# Minibinder design against a Flavobacteriaceae OmpA family protein

The target is an OmpA family protein from Flavobacteriaceae, possibly a single domain of it. The binder is a helical minibinder of 79 residues.

Target sequence: MDKDDKCPDVAGTVANAGCPEVTEEVQKQLNDYARTILFDTGKSSIKAESTSVMVDIITILKEYPTAKFTVEGHTDSVGSQKLNQSLSESRALSVKEFLVDKGIEEFRLSAIGYGEDKPIASNNTRTGRKENRRVEINLVK

Starting binder: QSALERYKDIVDSYSGDELLELRKFFPEGVLNDFKEEGVDFGKDSEKVKSAIKAFLEEMDNAFLVIMEFMAYQARKAAQ

A model of the two together, with the target as the first chain:
């Protein structure tokens, strides 16, 4: 019923109280955007050229207003583990703060840095290290 | 002056001996990339500096290697 729809402005399913569900395809799309986020060298500030991808991410997050996400920071293995942990934590927080400043409810987002501890590719190759240097935005189930 | 340009200037200031010490702060995978590009830390210092500067441009966390080396140099100088 439209009266019981938690997402009156967005199409959904009856099984999800009339709200759209984050599918694997949406999750992949979100992370395809997130991994293109660029940061100023040596800092946690987001580069100005990443503003458009941040807007794309915000658009998706608004389409799924009941979903919660973890913003995850990740690095490659270059540099010390301690410095990479600190850097990843600060960058994840910067992304979360950007999203909150643009209207995403703070309670929907958490930020975690994993440093170099969760590689998705080989740290022994240039291509693999590039894949490991990333932000992920993952659905909390 | 950007942080990237500052780190490049620091790299340009290193002697051949400092470059040999700095080499120890790179992980083996990165050193293998340098070797595949014909970079030999013991020979052509200008080629080594150019390769390190390109590495700094490629990776937004690459400056951590330089930061750790600078901290090492500061500790060594204080002894």
């Amino acid at each position: 019923m439209d009266k019981d729809d938690k997402c009156p402005d967005v199409a959904g399913t009856v099984a999800n109280a009339g709200c759209p569900e984050v599918t694997e395809e949406v999750q992949k799309q979100l992370n395809d955007y997130a991994r293109t986020i660029l940061f100023d060298t040596g800092k946690s500030s987001i580069k100005a050229e990443s503003t458009s991808v941040m807007v794309d991410i915000i658009t998706i997050l608004k389409e799924y207003p009941t979903a919660k996400f973890t913003v995850e920071g990740h690095t490659d293995s270059v540099g010390s583990q301690k410095l990479n942990q600190s850097l990843s934590e600060s960058r994840a927080l910067s992304v979360k703060e950007f999203l909150v400043d643009k209207g995403i409810e703070e309670f929907r987002l958490s930020a975690i840095g994993y440093g170099e501890d969760k590689p998705i590719a080989s740290n022994n190759t240039r291509t693999g290290r590039k894949e490991n240097r990333r932000v992920e935005i993952n659905l909390v189930k | 002056q950007s942080a990237l340009e500052r780190y490049k200037d620091i790299v340009d200031s290193y002697s051949g001996d400092e470059l040999l010490e700095l080499r120890k702060f790179f992980p083996e995978g990165v050193l293998n990339d340098f070797k595949e590009e014909g970079v030999d830390f013991g020979k052509d210092s200008e080629k080594v500096k150019s390769a390190i500067k390109a590495f700094l441009e490629e990776m937004d966390n690459a400056f951590l290697v330089i930061m750790e080396f600078m901290a090492y140099q500061a500790r060594k100088a204080a002894q």

The site spans target loops and helices. It offers arginines (Arg91, Arg126, Arg129, Arg133), the acidic Asp76, and nonpolar surface at Val78 and Leu83.

All structures and outcomes here come from computational prediction, and none from an assay. Each trial makes one substitution in the reference, meaning the best design so far, and is compared with it.

## Trial 1: p.Glu58Met

Binder Glu58, in helix 4, forms a salt bridge with target Arg126 and a backbone hydrogen bond with Arg133. Methionine is predicted to impair binding. The model cannot place the variant reliably, perhaps because a neutral side chain no longer offsets the arginines' charge.

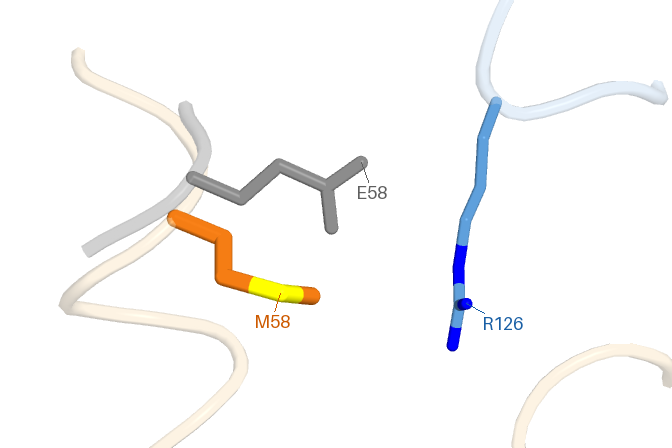
The p.Glu58Met substitution beside target Arg126, with the old side chain gray, the new one orange and target residues blue. In every panel, a dashed line is a polar contact in that particular model; the text counts only contacts that most of the models share.

## Trial 2: p.Phe63Ser

In helix 5, binder Phe63 rests against target Gly42. With serine, predicted binding is essentially unchanged, and the reference stays. Ser63 only grazes Thr41 and Gly42, while binder Arg6 comes near the similarly charged target Lys43. The ring seems dispensable in this pose.

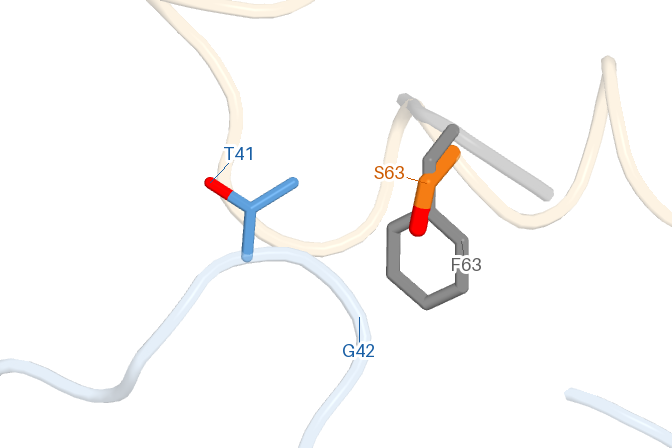
Close-up of p.Phe63Ser with target Thr41 and Gly42.

## Trial 3: p.Asp33Gly

Binder Asp33, in helix 3, lies against target Arg126 and forms a salt bridge with Arg129. Glycine is expected to hurt binding. No dependable pose emerges; losing the charge is a likely cause, and glycine may also loosen the helix.

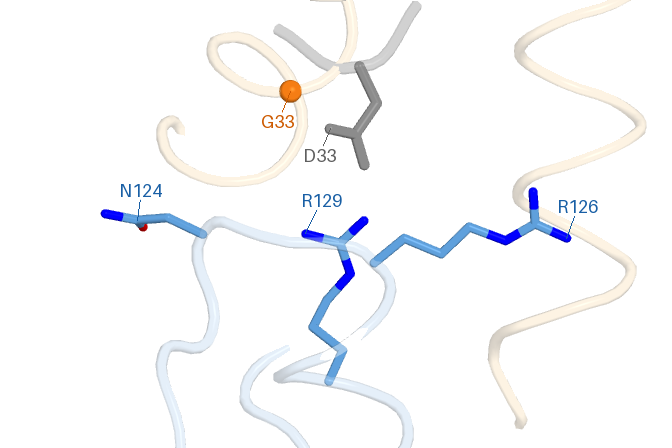
Close-up of p.Asp33Gly with target Asn124, Arg126 and Arg129.

## Trial 4: p.Glu58Arg

Arginine reverses the charge of binder Glu58, the partner of target Arg126. Predicted binding is reduced. The variant's placement is uncertain, plausibly because the new arginine repels those on the target.

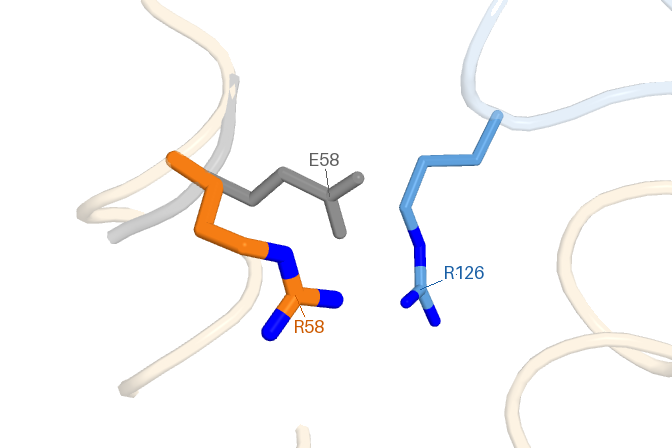
Close-up of p.Glu58Arg with target Arg126.

## Trial 5: p.Asp60Tyr

From the loop between helices 4 and 5, binder Asp60 makes a salt bridge with target Arg91. Tyrosine is predicted to impair binding severely. The model settles on no trustworthy complex. The ring cannot replace the charge pair and may crowd the site.

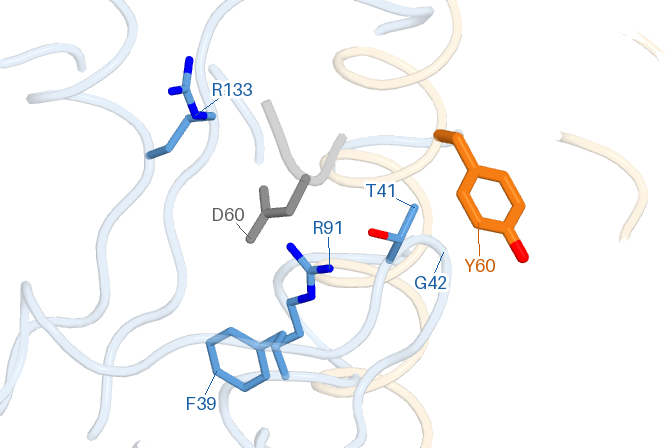
The p.Asp60Tyr variant laid onto the reference pose, with target Phe39, Thr41, Gly42, Arg91 and Arg133.

## Trial 6: p.Asn61Lys

Binder Asn61, in the same loop, hydrogen-bonds to target Asp76. Lysine is expected to hurt binding, and it leaves the pose unresolved. Although lysine could pair with an aspartate, it may be too long here, or unwelcome near Arg133.

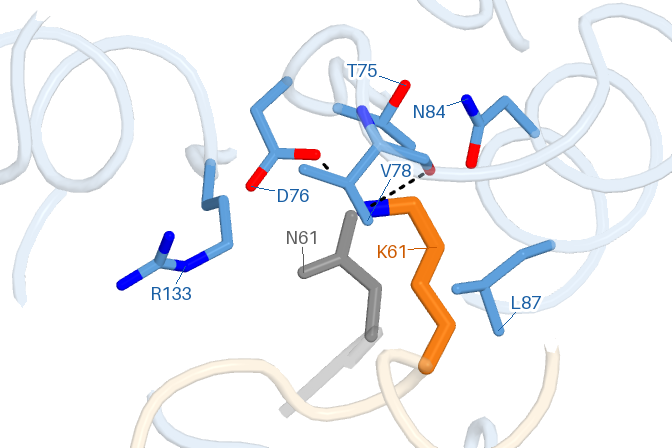
Close-up of p.Asn61Lys with target Thr75, Asp76, Val78, Asn84, Leu87 and Arg133.

## Trial 7: p.Ala62Lys

At the start of helix 5, binder Ala62 just brushes target Val78. Predicted binding is reduced with lysine. No reliable arrangement is found, possibly because a long, positive side chain fits poorly in a tight space near arginines.

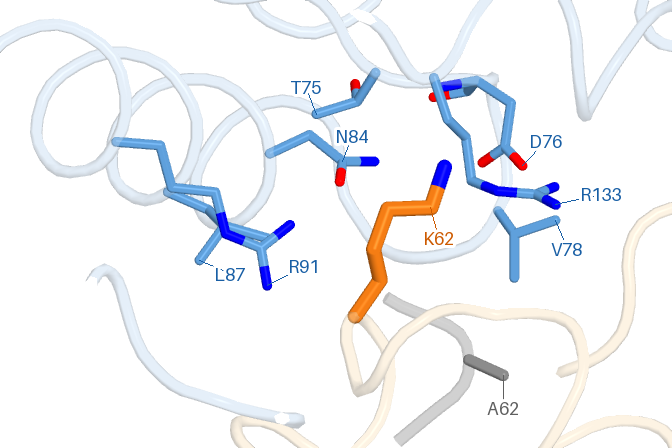
The p.Ala62Lys variant laid onto the reference pose, with target Thr75, Asp76, Val78, Asn84, Leu87, Arg91 and Arg133.

## Trial 8: p.Asp33Leu

Leucine replaces binder Asp33, which contacts target Arg126 and pairs with Arg129. A large drop in binding is predicted. The complex cannot be modelled with confidence, suggesting that hydrophobic bulk is no replacement for the carboxylate.

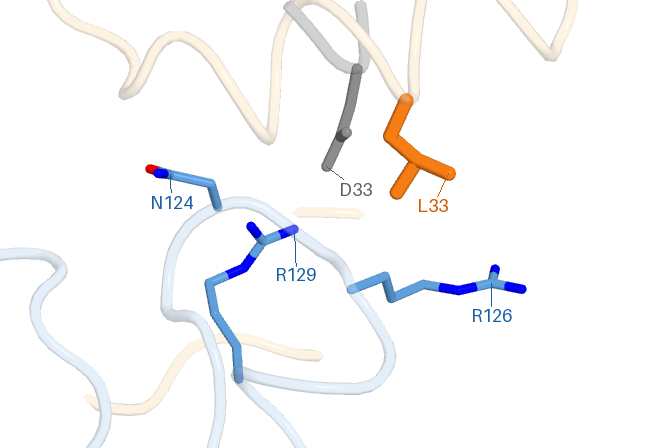
Close-up of p.Asp33Leu with target Asn124, Arg126 and Arg129.

## Trial 9: p.Asp60Ala

Alanine trims binder Asp60, the partner of target Arg91, to a methyl group. This is predicted to impair binding, and the pose becomes uncertain. Since both small and large neutral residues do worse, the lost charge probably matters, with tyrosine's bulk an added cost.

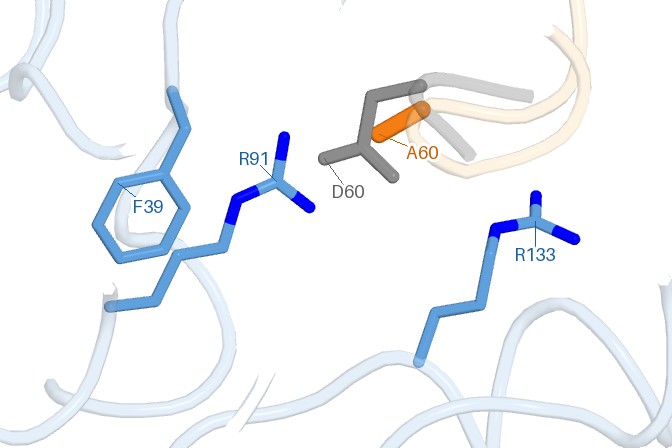
Close-up of p.Asp60Ala with target Phe39, Arg91 and Arg133.

## Trial 10: p.Met59Tyr

Binder Met59, a loop residue, nestles against target Val78 and Arg133. Tyrosine is predicted to improve binding greatly, and this variant becomes the reference. Tyr59 keeps those contacts, reaches Asp76 and Arg129, and hydrogen-bonds to Arg129. A broad ring with a polar tip likely suits this mix of nonpolar and charged surface.

The pose also shifts. Binder Glu57 gains a backbone hydrogen bond with target Thr41, Glu58 a salt bridge with Arg133, and Asp60 a hydrogen bond to the Gly42 backbone. Binder Pro27, Val30 and Asn61 lose their contacts with Val78, Arg129 and Asp76, respectively.

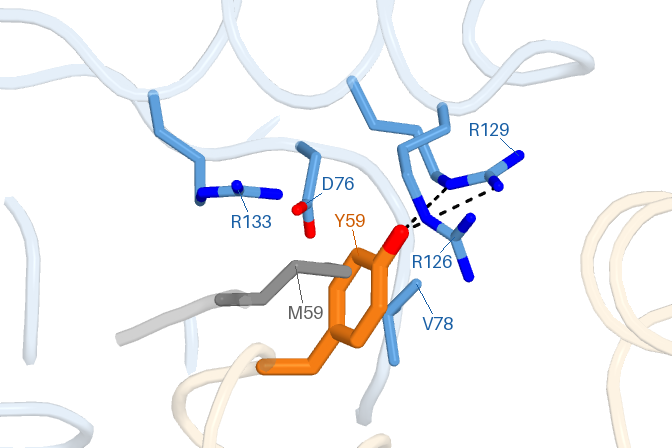
Close-up of p.Met59Tyr with target Asp76, Val78, Arg126, Arg129 and Arg133.

## Trial 11: p.Glu58Arg

In the Tyr59 reference, binder Glu58 forms salt bridges with target Arg126 and Arg133. With arginine here, predicted binding is sharply reduced. Arg58 sits close to Arg126, and binder Tyr59 loses contact with Asp76. Repulsion probably replaces attraction and disturbs the neighboring loop.

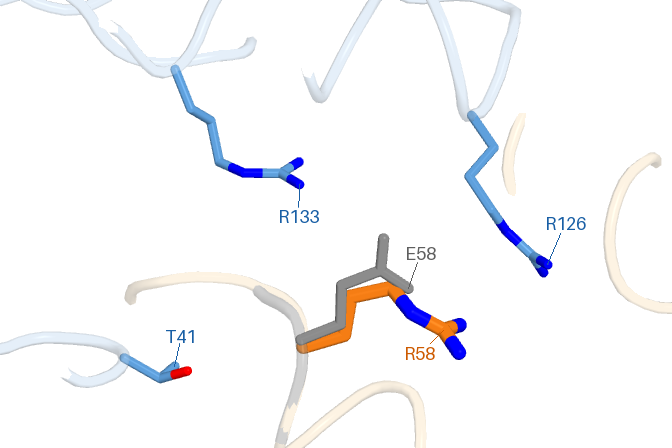
Close-up of p.Glu58Arg with target Thr41, Arg126 and Arg133.

## Trial 12: p.Leu64Lys

Binder Leu64, in helix 5, covers target Gly79, Ser80 and Leu83. Lysine is expected to hurt binding. Only the Ser80 contact remains, so the likely cost is lost hydrophobic packing, especially against Leu83.

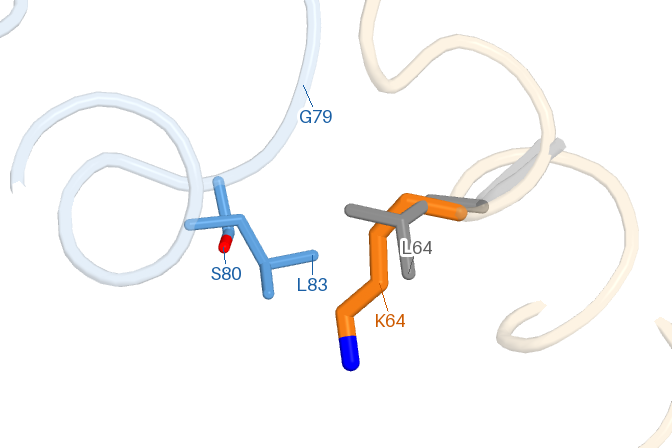
Close-up of p.Leu64Lys with target Gly79, Ser80 and Leu83.

## Trial 13: p.Met67Ile

Binder Met67, also in helix 5, has no persistent contact with the target. Isoleucine leaves predicted binding about the same and is not kept. It too stays off the target, which probably explains the indifference.

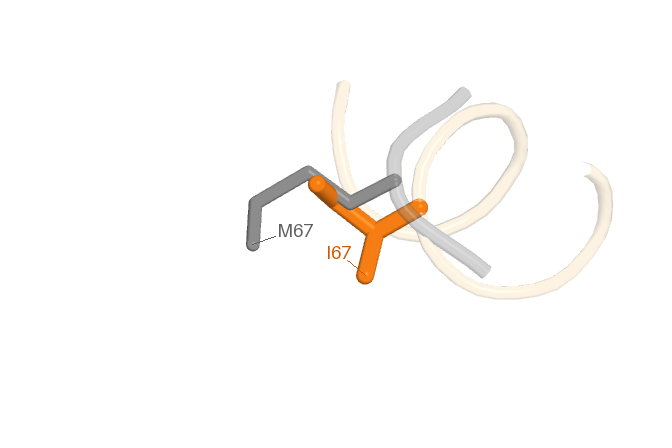
Close-up of p.Met67Ile, with no target residue near enough to draw.

## Trial 14: p.Phe55Leu

In helix 4, binder Phe55 leans on target Val78. Leucine is predicted to improve binding, and the variant, carrying both Leu55 and Tyr59, becomes the reference.

Leu55 has no lasting target contact, so its own contacts do not explain the gain. The smaller side chain may let the binder settle differently. In the shifted pose, binder Leu4 meets target Thr41, Pro27 returns to Val78, and Val30 returns to Arg129. The Glu57–Thr41, Glu58–Arg133 and Asp60–Gly42 bonds gained with Tyr59 disappear.

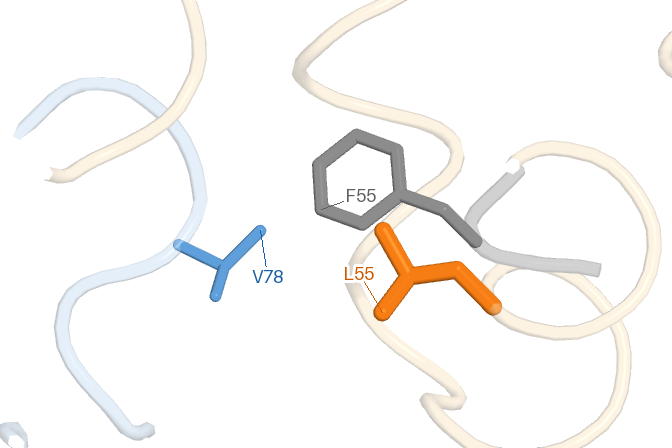
Close-up of p.Phe55Leu with target Val78.

## Trial 15: p.Asp33Trp

Tryptophan replaces binder Asp33, which still pairs with target Arg129. Predicted binding falls steeply, and no credible pose is found. As with glycine and leucine, the missing charge is the likely cause, and bulk seems to compound it.

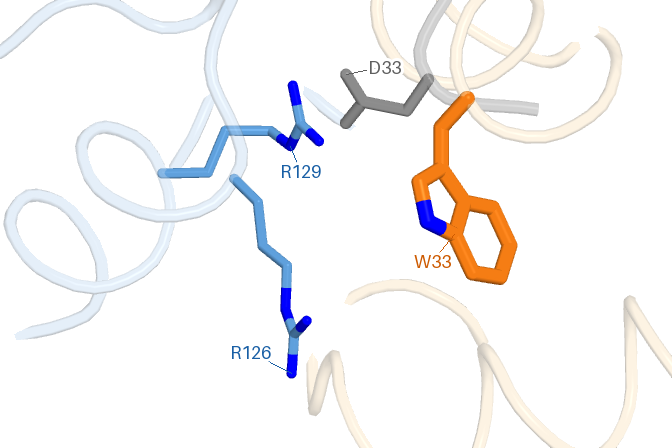
Close-up of p.Asp33Trp with target Arg126 and Arg129.

## Trial 16: p.Glu58Asp

Binder Glu58 now lies against target Arg126 and forms a salt bridge with it. Shortening it to aspartate makes little difference to predicted binding, so the reference stands. Asp58 loses that bridge and only skims Arg133. Given the methionine and arginine results, negative charge near the arginines may matter more than any particular pairing.

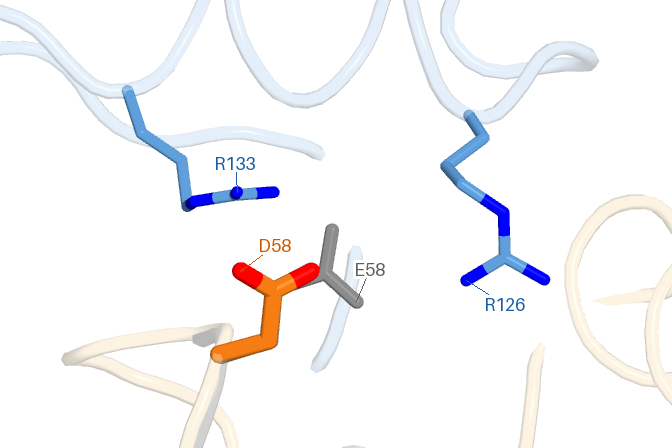
Close-up of p.Glu58Asp with target Arg126 and Arg133.

## Final design

The best design overall carries p.Phe55Leu and p.Met59Tyr. Its predicted binding is far better than that of the starting binder, and its interface is modelled with confidence.

Final binder: QSALERYKDIVDSYSGDELLELRKFFPEGVLNDFKEEGVDFGKDSEKVKSAIKALLEEYDNAFLVIMEFMAYQARKAAQ

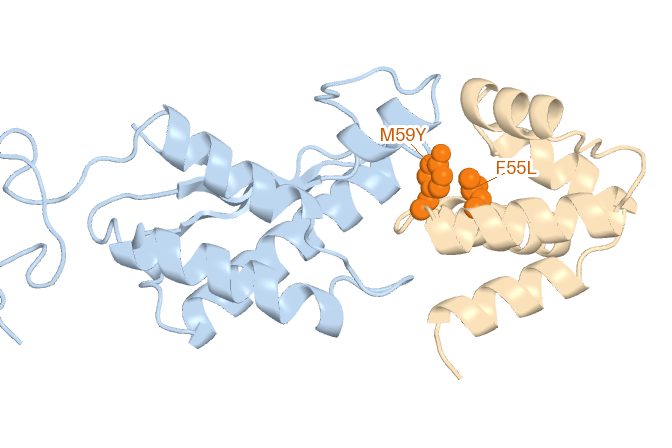
The whole final complex, with the target pale blue, the binder pale orange and side chains that differ from the start as orange spheres.

## What the target wants from a binder

The predictions favor acidic residues facing the target's arginines: binder Asp33 at Arg129, Asp60 at Arg91, and glutamate or aspartate at position 58 near Arg126 and Arg133. They favor tyrosine at position 59, spanning target Asp76, Val78, Arg129 and Arg133.

Beside it, the preference is for a compact polar residue at 61, where asparagine hydrogen-bonds to target Asp76, Asn84 and the Val78 backbone in the final model. Small alanine is preferred to lysine at 62, and position 64 appears to need a hydrophobic side chain against target Leu83 and Leu87. Binder Glu68 hydrogen-bonds to target Ser80, but its importance is untested.

Leucine is favored over phenylalanine at 55, apparently indirectly, while 63 and 67 tolerate the substitutions tried. The predictions argue against neutral replacements at 33, 58 and 60, especially bulky ones at 33 and 60, and against positive charge at 58, 61, 62 and 64.